The target was a PDZ domain-containing protein from Blastopirellula marina.

Target sequence: MTSWDLSRQVFGGMRLKDLEPQQRKDLGLSDDQLGLAVRHVGKYGDHAVAQKAGVQVGDVITSIAGIEDNVNESNLLARLANETKRGQEVEVTLLRNGKTQRTNFRLQ

Starting antibody Fv, with its H: and L: chains each numbered sequentially: VH: EVQLVESGGGLVQPDGSLRLSCAVSGYDDNDFFWINWIRQTPGKGLEWVASVDVDGLASYNPSVKGRITISRDGSKNTFYLQMNSLRAEDTAVYYCAKDDETDEGMWLGVWGQGTLVTVSS VL: DIQLTQSPSSLSASVGDRVTITCRASKSLTSGGDNYLNWYQQKPGRAPKLLIYAASKLQSGVPSRFSGSGSGTHFTLTISSLQPEDFATYYCQQVKSSPYTFGQGTKVEIK

The two are predicted to dock like this:
Amino acid sequence: MTSWDLSRQVFGGMRLKDLEPQQRKDLGLSDDQLGLAVRHVGKYGDHAVAQKAGVQVGDVITSIAGIEDNVNESNLLARLANETKRGQEVEVTLLRNGKTQRTNFRLQ
Amino acid sequence: EVQLVESGGGLVQPDGSLRLSCAVSGYDDNDFFWINWIRQTPGKGLEWVASVDVDGLASYNPSVKGRITISRDGSKNTFYLQMNSLRAEDTAVYYCAKDDETDEGMWLGVWGQGTLVTVSS
Amino acid sequence: DIQLTQSPSSLSASVGDRVTITCRASKSLTSGGDNYLNWYQQKPGRAPKLLIYAASKLQSGVPSRFSGSGSGTHFTLTISSLQPEDFATYYCQQVKSSPYTFGQGTKVEIK
């Protein structure tokens, strides 16, 4: 299964990347807090689900589907694949320009 | 303008190895994309071989699993297809392809010219 | 694996004719109301060229005489008024699930 297939299924079409330690400090994130930067958001079909919910490249995800602990993208993908169901509504909390925002989208 | 150029094709004996290259140019350093390898034969038509994203996450057609590996030379923006244990059925024109950055994904709008791999009998 | 079967395998038509090519999938290519099917044109000695993505969306730079439709397991590519430059082989491809399989092709010959 490609990252194209996986992002559609569990990330609403977004891809995330780890933050460097200095980036985490600059954002005020604790060592145990989720903080993954949005590096890609799909714009078509099932891959546009996060985009339509207002997620943008450069956002920092701090909570998704109740997961808030500091994991990398691969471990987050694995947890979401095992802990969520197709069609489930998930809540996302993110940082943008120093402000917390909340949104939700439906997993595909 | 995004361009893809394949190279590395040629004549190889069965059980031999060959490394194909896909040089990618004309994209923004922050762009996210996938490089796909597609091969074509008169008998089997078009076949998706493998895909890799800019972060190096690769996936392979089961038909080539264990014999093919994708890698990237980040400093040169070149993606490689390492083919091992080659068989007569691997004889094909090999293309690399990607989205054209307008649709981002598996909408393969940009293709290279192809490179021929011939596995002698 | 999702198999794609195109019909017809080949056809001959005159300039100005309406041409319809079908692609049938062994499993639905629709998810959430979206269709994961591409159409390509290929001329001899050249790489495929993307015409239609997402079953019905026209790729930039492709003439409006090309259109795509369908959902589920049945899709069509239509050329509303065939031009001499449309002599080529046409392929559908599913991108719903890897491996991203192609149809066997439809060769369009101009009388």

All structures and outcomes here were predicted by computation, and none was confirmed experimentally.

The first trial combined H:Asp55→Ser and L:Tyr100→Trp. The aspartate, in CDR-H2, formed salt bridges with Arg15 and Arg39 (target residues carry no prefix), while the CDR-L3 tyrosine hydrogen-bonded to Thr2 and Asp5. The variant was predicted to bind far more weakly and could not be placed reliably. Lost charge pairing or the bulkier ring could have been responsible.

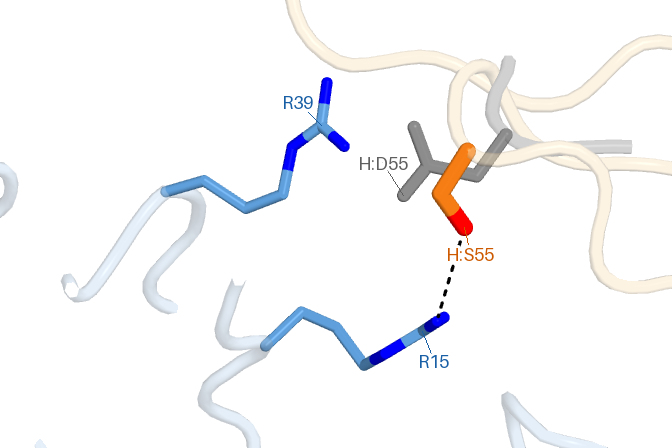
H:Asp55→Ser beside Arg15 and Arg39, with the old side chain gray, the new one orange and target residues blue. Only one of the repeated predictions is pictured each time, with dashes for its possible hydrogen bonds; only those that persist from model to model count as bonds in the text.

Trial 2 made H:Asp55→Glu at the same arginine-facing position, plus H:Glu101→Asp in CDR-H3, where the glutamate grazed Lys43. It outperformed the start by a wide margin in silico and became the parent sequence. H:Glu55 bridged only to Arg39 and H:Asp101 had no stable partner, but L:Tyr36 gained contacts with Gly45 and His47, and L:Val95 with Trp4. Changing length while keeping charge may have let the light chain settle closer.

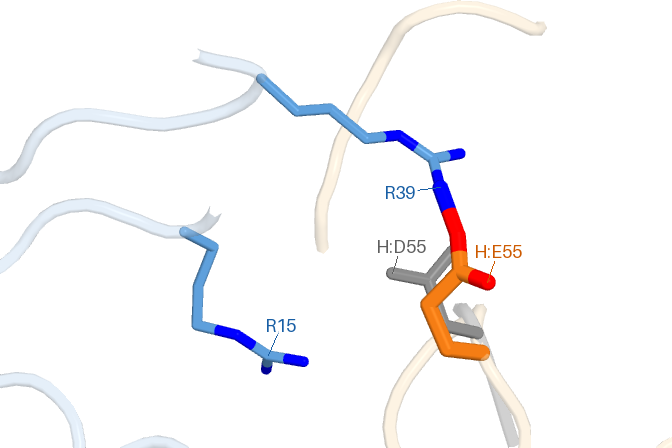
H:Asp55→Glu with Arg15 and Arg39.

Trial 3 paired H:Glu104→Asp with L:Ser98→Pro. The glutamate hydrogen-bonded to His40, and the serine to Asp5 through both backbone and side chain. Predicted binding weakened. The shorter acid lay against Tyr44 and the proline against Met1, Thr2 and Asp5, so the lost hydrogen bonds were a plausible cost in this pose.

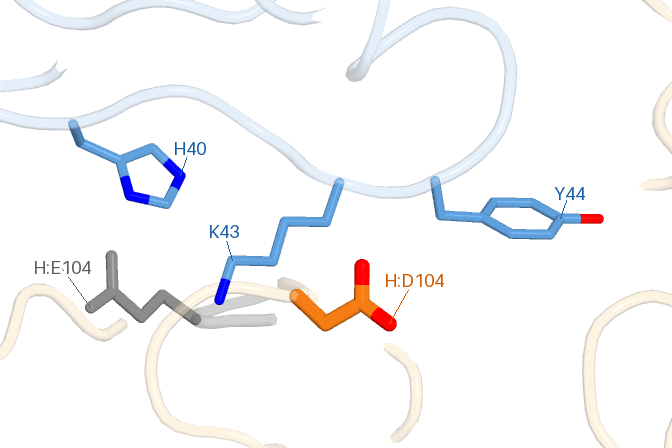
H:Glu104→Asp near His40, Lys43 and Tyr44.

In CDR-H1, trial 4 introduced H:Phe32→Tyr and H:Trp34→Phe. The phenylalanine rested on Arg15 and Arg39, while the tryptophan touched Trp4 and hydrogen-bonded to Ser3. The pair underperformed in silico. H:Tyr32 added a hydrogen bond to Arg15, which perhaps could not offset losing those to Ser3 and from H:Glu104 to His40.

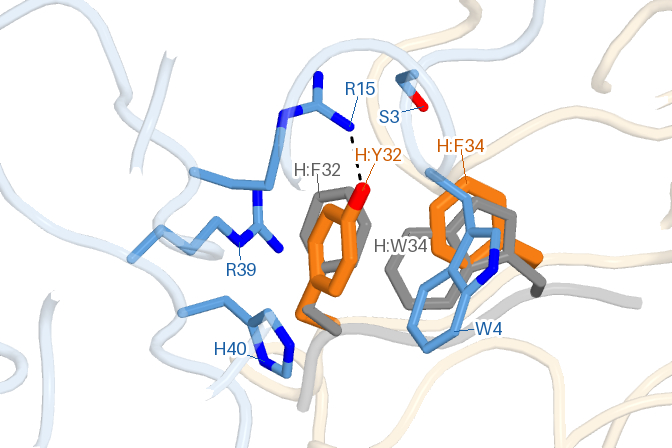
H:Phe32→Tyr and H:Trp34→Phe among Ser3, Trp4, Arg15, Arg39 and His40.

Trial 5 brought together H:Asp99→Phe, H:Asp103→Glu and L:Ser98→Pro. H:Asp99 had no regular contact, H:Asp103 brushed His40, and the serine bonded to Asp5. Predicted to bind more tightly, this became the parent sequence. H:Phe99 and H:Glu103 only skimmed the target, and the proline sat on Thr2 and Asp5. The pose shifted, however: H:Glu55 gained a salt bridge to Lys17 and the H:Asp31 backbone bonded to Arg39, while the bonds to Ser3 and from H:Glu104 to His40 disappeared. The gain probably came from this reseating, which could not be assigned to one mutation.

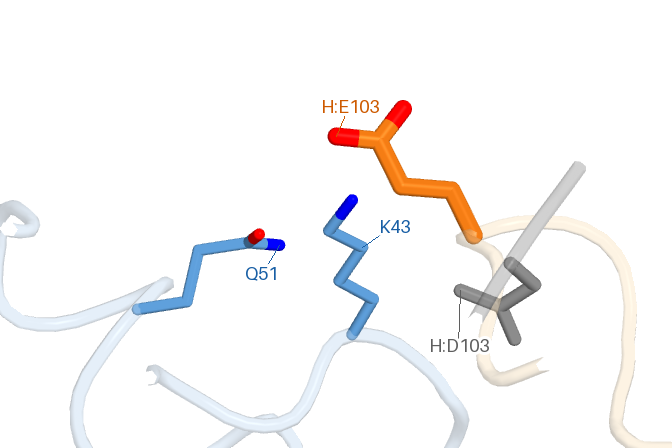
H:Asp103→Glu near Lys43 and Gln51, with the old binder overlaid on the new pose.

Trial 6 tested H:Asp101→Lys and L:Tyr100→Trp. By now the aspartate nestled against Trp4, Gly42 and Lys43, hydrogen-bonding to His40 and the backbone of Lys43 and Tyr44. The tyrosine only grazed Thr2 and Trp4. Modelled binding was far weaker, with no dependable pose. Lysine cannot accept such bonds, but the tryptophan, shared with trial 1, was also suspect.

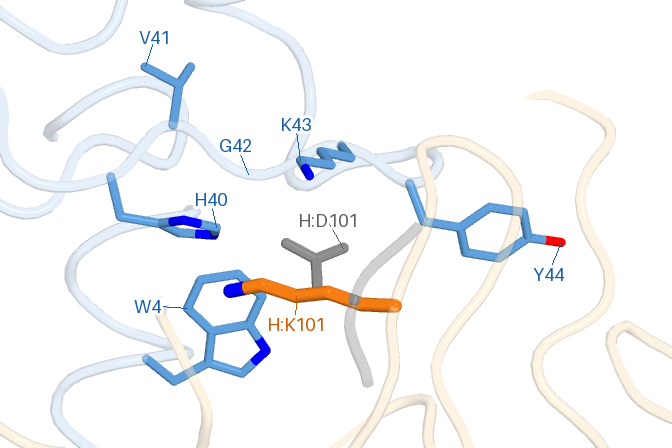
H:Asp101→Lys overlaid on the earlier pose, with Trp4 and His40 through Tyr44.

Trial 7 made H:Glu104→Asp, where the glutamate now just reached Tyr44, and L:Lys57→Asn at a CDR-L2 position without steady contact. It underperformed the parent sequence in silico. Both new residues touched Tyr44 lightly. Elsewhere, backbone bonds to Arg39 were lost and bonds to Ser3 returned, but the local contacts did not explain the result.

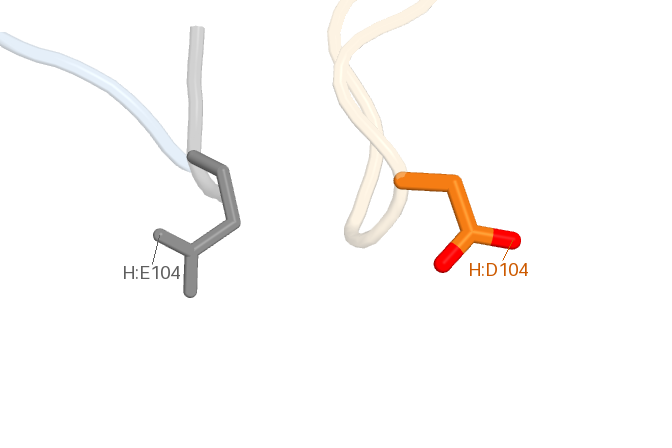
H:Glu104→Asp, with the old binder overlaid on the new pose and no target residue close enough to draw.

Next, trial 8 combined H:Glu104→Leu, L:Ser31→Gly and L:Lys96→Arg. The serine hydrogen-bonded to Asp46, while the glutamate and lysine skimmed Tyr44 and Asp5, respectively. Much weaker binding was predicted. The leucine found no partner, and the glycine held Asp46 backbone to backbone. The arginine bridged to Asp46 but approached Arg8 and Arg86, suggesting charge repulsion.

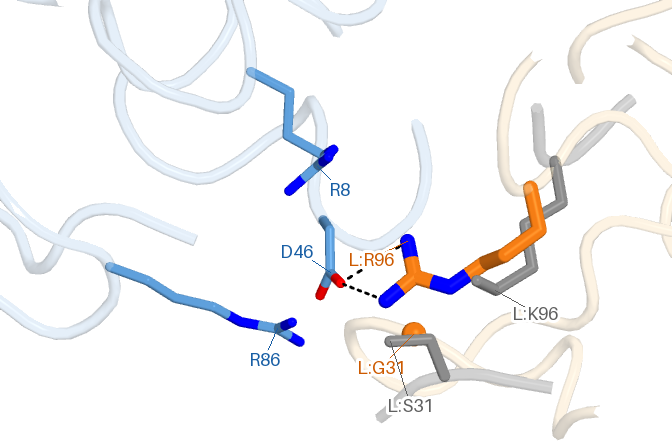
L:Lys96→Arg and L:Ser31→Gly with Arg8, Asp46 and Arg86.

In trial 9, H:Asp101→Ser replaced the acid bonded to His40, Lys43 and Tyr44, and L:Pro98→Ala replaced the ring resting on Thr2 and Asp5. The variant underperformed heavily in silico. The alanine bonded to Asp5 through its backbone, but H:Ser101 kept only Trp4. Losing the carboxylate's hydrogen bond network seemed the likelier cause.

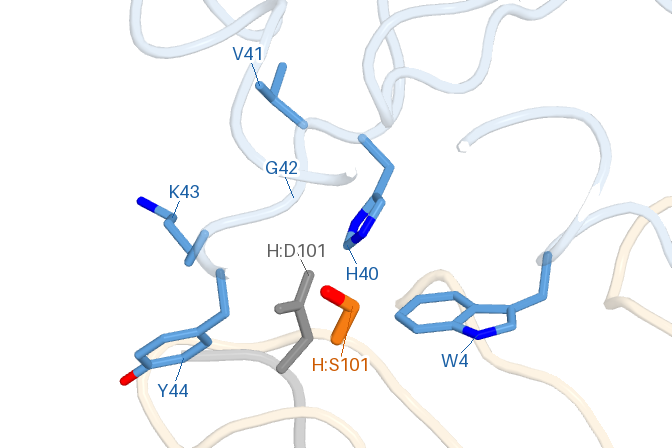
H:Asp101→Ser with Trp4 and His40 through Tyr44.

Trial 10 carried H:Leu57→Tyr, L:Tyr36→Gln and L:Tyr100→Phe. The leucine lay on Ser3 and Arg15, L:Tyr36 touched Tyr44 and bonded to the Asp46 backbone, and L:Tyr100 was peripheral. This design was expected to bind far more weakly. H:Tyr57 turned to Glu73, L:Gln36 lost the Asp46 bond, and L:Phe100 met Trp4. H:Asp101 also lost its bonds to the target backbone, so a looser hold on that loop may have mattered.

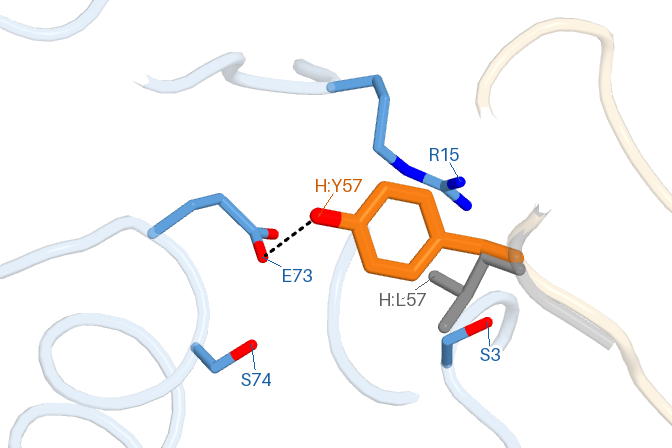
H:Leu57→Tyr with Ser3, Arg15, Glu73 and Ser74.

Trial 11 tried H:Val54→Thr and H:Glu104→Asp, at positions grazing Arg39 and Tyr44, respectively. Predicted binding was essentially unchanged. Both light contacts persisted, consistent with conservative changes at the rim.

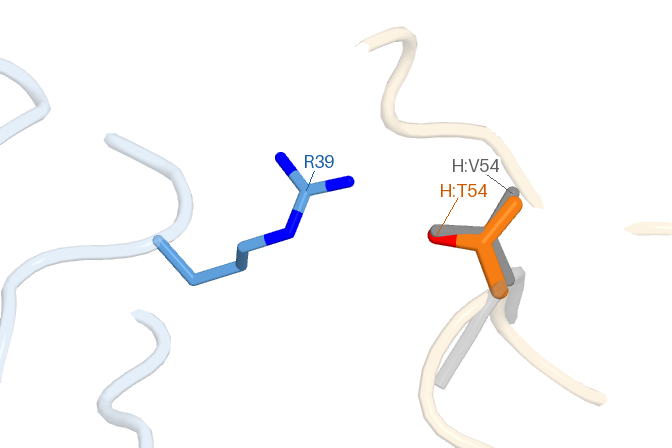
H:Val54→Thr beside Arg39.

Trial 12 altered CDR-H2 with H:Asp53→Gly and H:Ser59→Arg. The aspartate formed a salt bridge with Arg15, and the serine touched Thr2. Computed binding was far weaker. The antibody adopted a different pose in which neither new residue held the target, possibly because an acid had been removed and a bulky cation added near a basic patch.

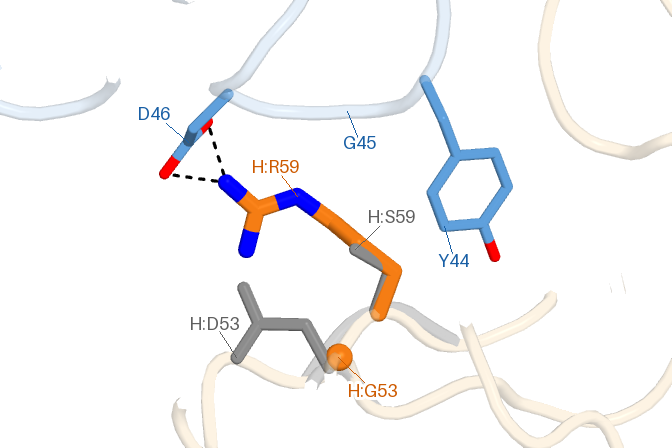
H:Ser59→Arg and H:Asp53→Gly with Tyr44, Gly45 and Asp46, the old binder overlaid on the new pose.

Trial 13 combined H:Trp34→Ile, H:Glu103→Tyr and L:Pro98→Ser. The tryptophan spanned Trp4 and His40, the glutamate brushed Lys43, Tyr44 and Gln51, and the proline met Thr2 and Asp5. The combination greatly underperformed in silico. The serine hydrogen-bonded to Thr2 and Asp5 and the tyrosine lay on Lys43, but the isoleucine reached only Trp4. Removing the large ring may have loosened the surrounding packing.

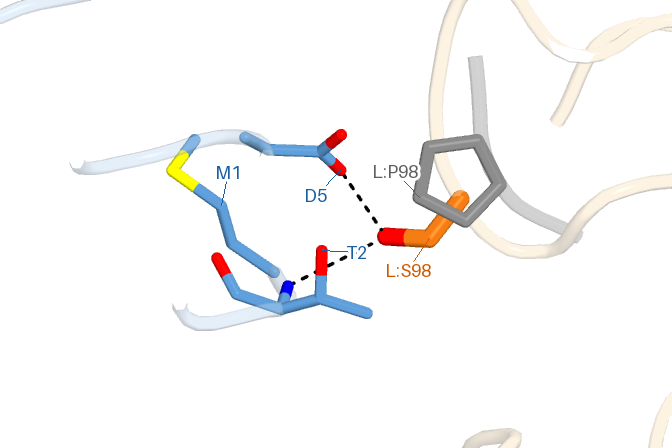
L:Pro98→Ser with Met1, Thr2 and Asp5.

Trial 14 made H:Phe32→Lys and H:Asp53→Glu. The ring covered Arg15, Arg39 and His40, and the acid paired with Arg15. The variant was predicted to bind much more weakly. Both replacements made only glancing contacts, and backbone bonds to Arg39 vanished. Lysine probably suited the arginines poorly, and the longer acid may have misfitted the salt bridge.

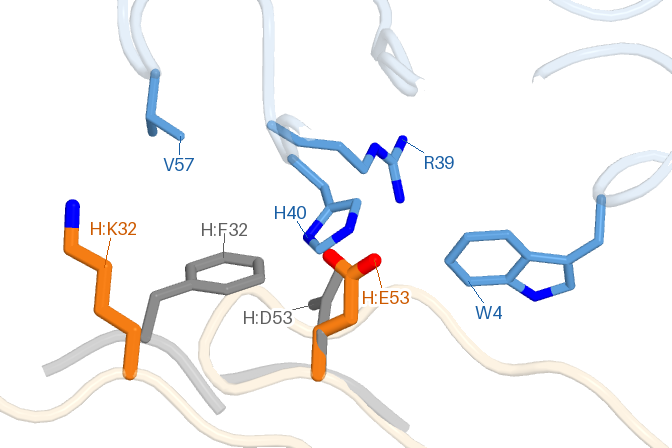
H:Phe32→Lys and H:Asp53→Glu with Trp4, Arg39, His40 and Val57, the old binder overlaid on the new pose.

Trial 15 joined H:Glu104→Asp, on the fringe of Tyr44, with L:Pro99→Leu, where the proline had no steady contact. It roughly matched the parent sequence in silico. Neither position gained a partner, which may be why.

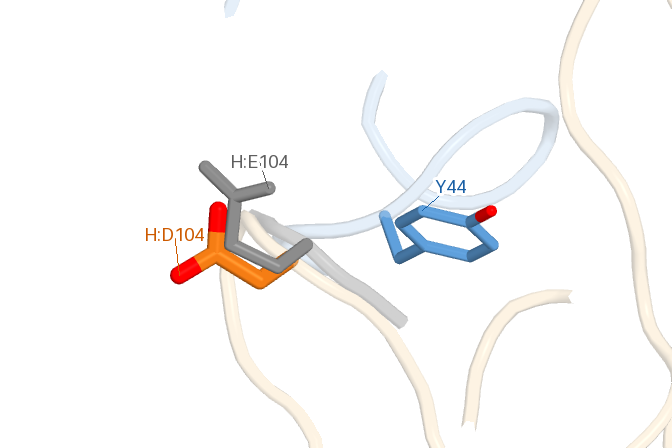
H:Glu104→Asp beside Tyr44.

Trial 16 coupled the same H:Glu104→Asp with H:Trp107→Phe, whose tryptophan no longer engaged the target. Modelled binding stayed about level. The aspartate still grazed Tyr44 and the phenylalanine stayed clear. This repeated tolerance of H:Asp104 pointed toward L:Lys57→Asn, or the pairing, as the problem in trial 7.

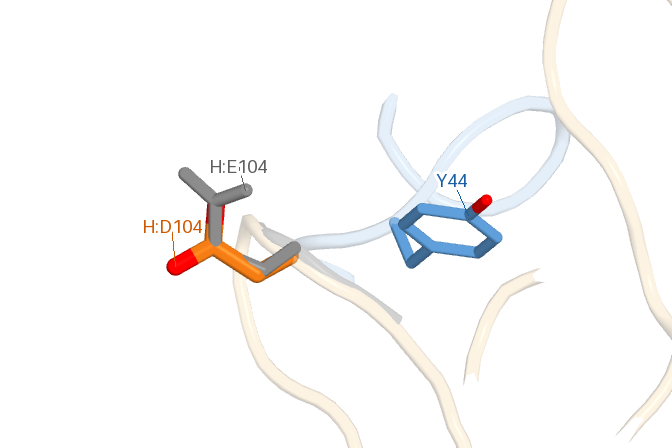
H:Glu104→Asp and the target's Tyr44.

Trial 17 made L:Pro98→Ser and L:Pro99→Leu. The first proline rested on Thr2 and Asp5, and the second lacked a partner. Tighter binding was predicted, and both mutations were kept. The serine hydrogen-bonded to Thr2 and Asp5 and touched Trp4, the leucine skimmed Thr2 and Asp5, and H:Ser59 gained a bond to Ser3. Since the leucine had brought no evident gain in trial 15, the restored hydrogen bonds were the likelier reason, though the serine was never tested alone.

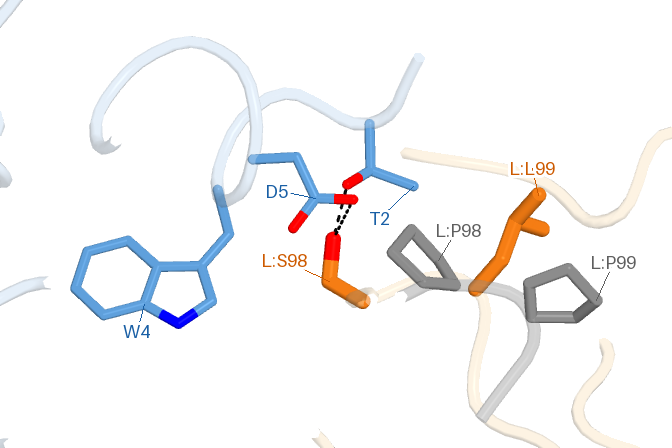
L:Pro98→Ser and L:Pro99→Leu with Thr2, Trp4 and Asp5.

That design was the best overall, predicted to bind far more tightly than the start. It carried H:Asp55→Glu, H:Asp99→Phe, H:Glu101→Asp, H:Asp103→Glu and L:Pro99→Leu.

Final sequence: VH: EVQLVESGGGLVQPDGSLRLSCAVSGYDDNDFFWINWIRQTPGKGLEWVASVDVEGLASYNPSVKGRITISRDGSKNTFYLQMNSLRAEDTAVYYCAKFDDTEEGMWLGVWGQGTLVTVSS VL: DIQLTQSPSSLSASVGDRVTITCRASKSLTSGGDNYLNWYQQKPGRAPKLLIYAASKLQSGVPSRFSGSGSGTHFTLTISSLQPEDFATYYCQQVKSSLYTFGQGTKVEIK

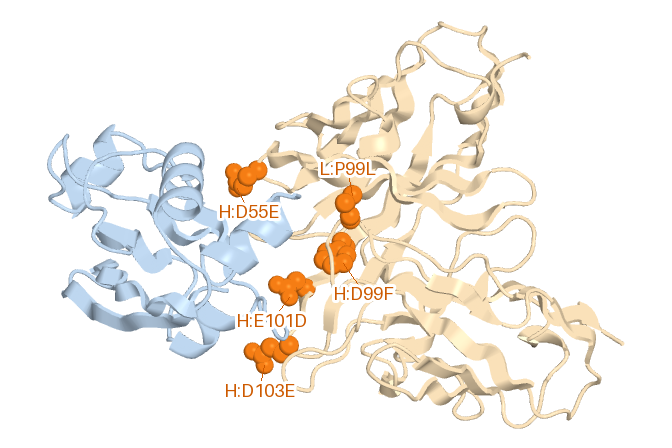
The final complex, with the target pale blue, the binder pale orange and side chains differing from the start as orange spheres.

For this target, the predictions favored acids facing the basic strand residues, with H:Asp53 at Arg15 and H:Glu55 at Lys17 and Arg39, supported by packing from aromatic H:Phe32 and aliphatic H:Leu57. From His40 to Asp46, they favored a short carboxylate at H:Asp101 and hydrogen-bonding side chains at L:Ser31 and L:Tyr36. Near the target's N-terminus, they favored large hydrophobic residues around Trp4 (H:Trp34 and H:Met106) and small hydroxyl residues for Thr2, Ser3 and Asp5 (H:Ser59 and L:Ser98). They argued against new positive residues near the target's arginines, removing the anchoring acids, shrinking H:Trp34 and replacing L:Tyr100 with tryptophan, although each warning rested on mutations made in combination.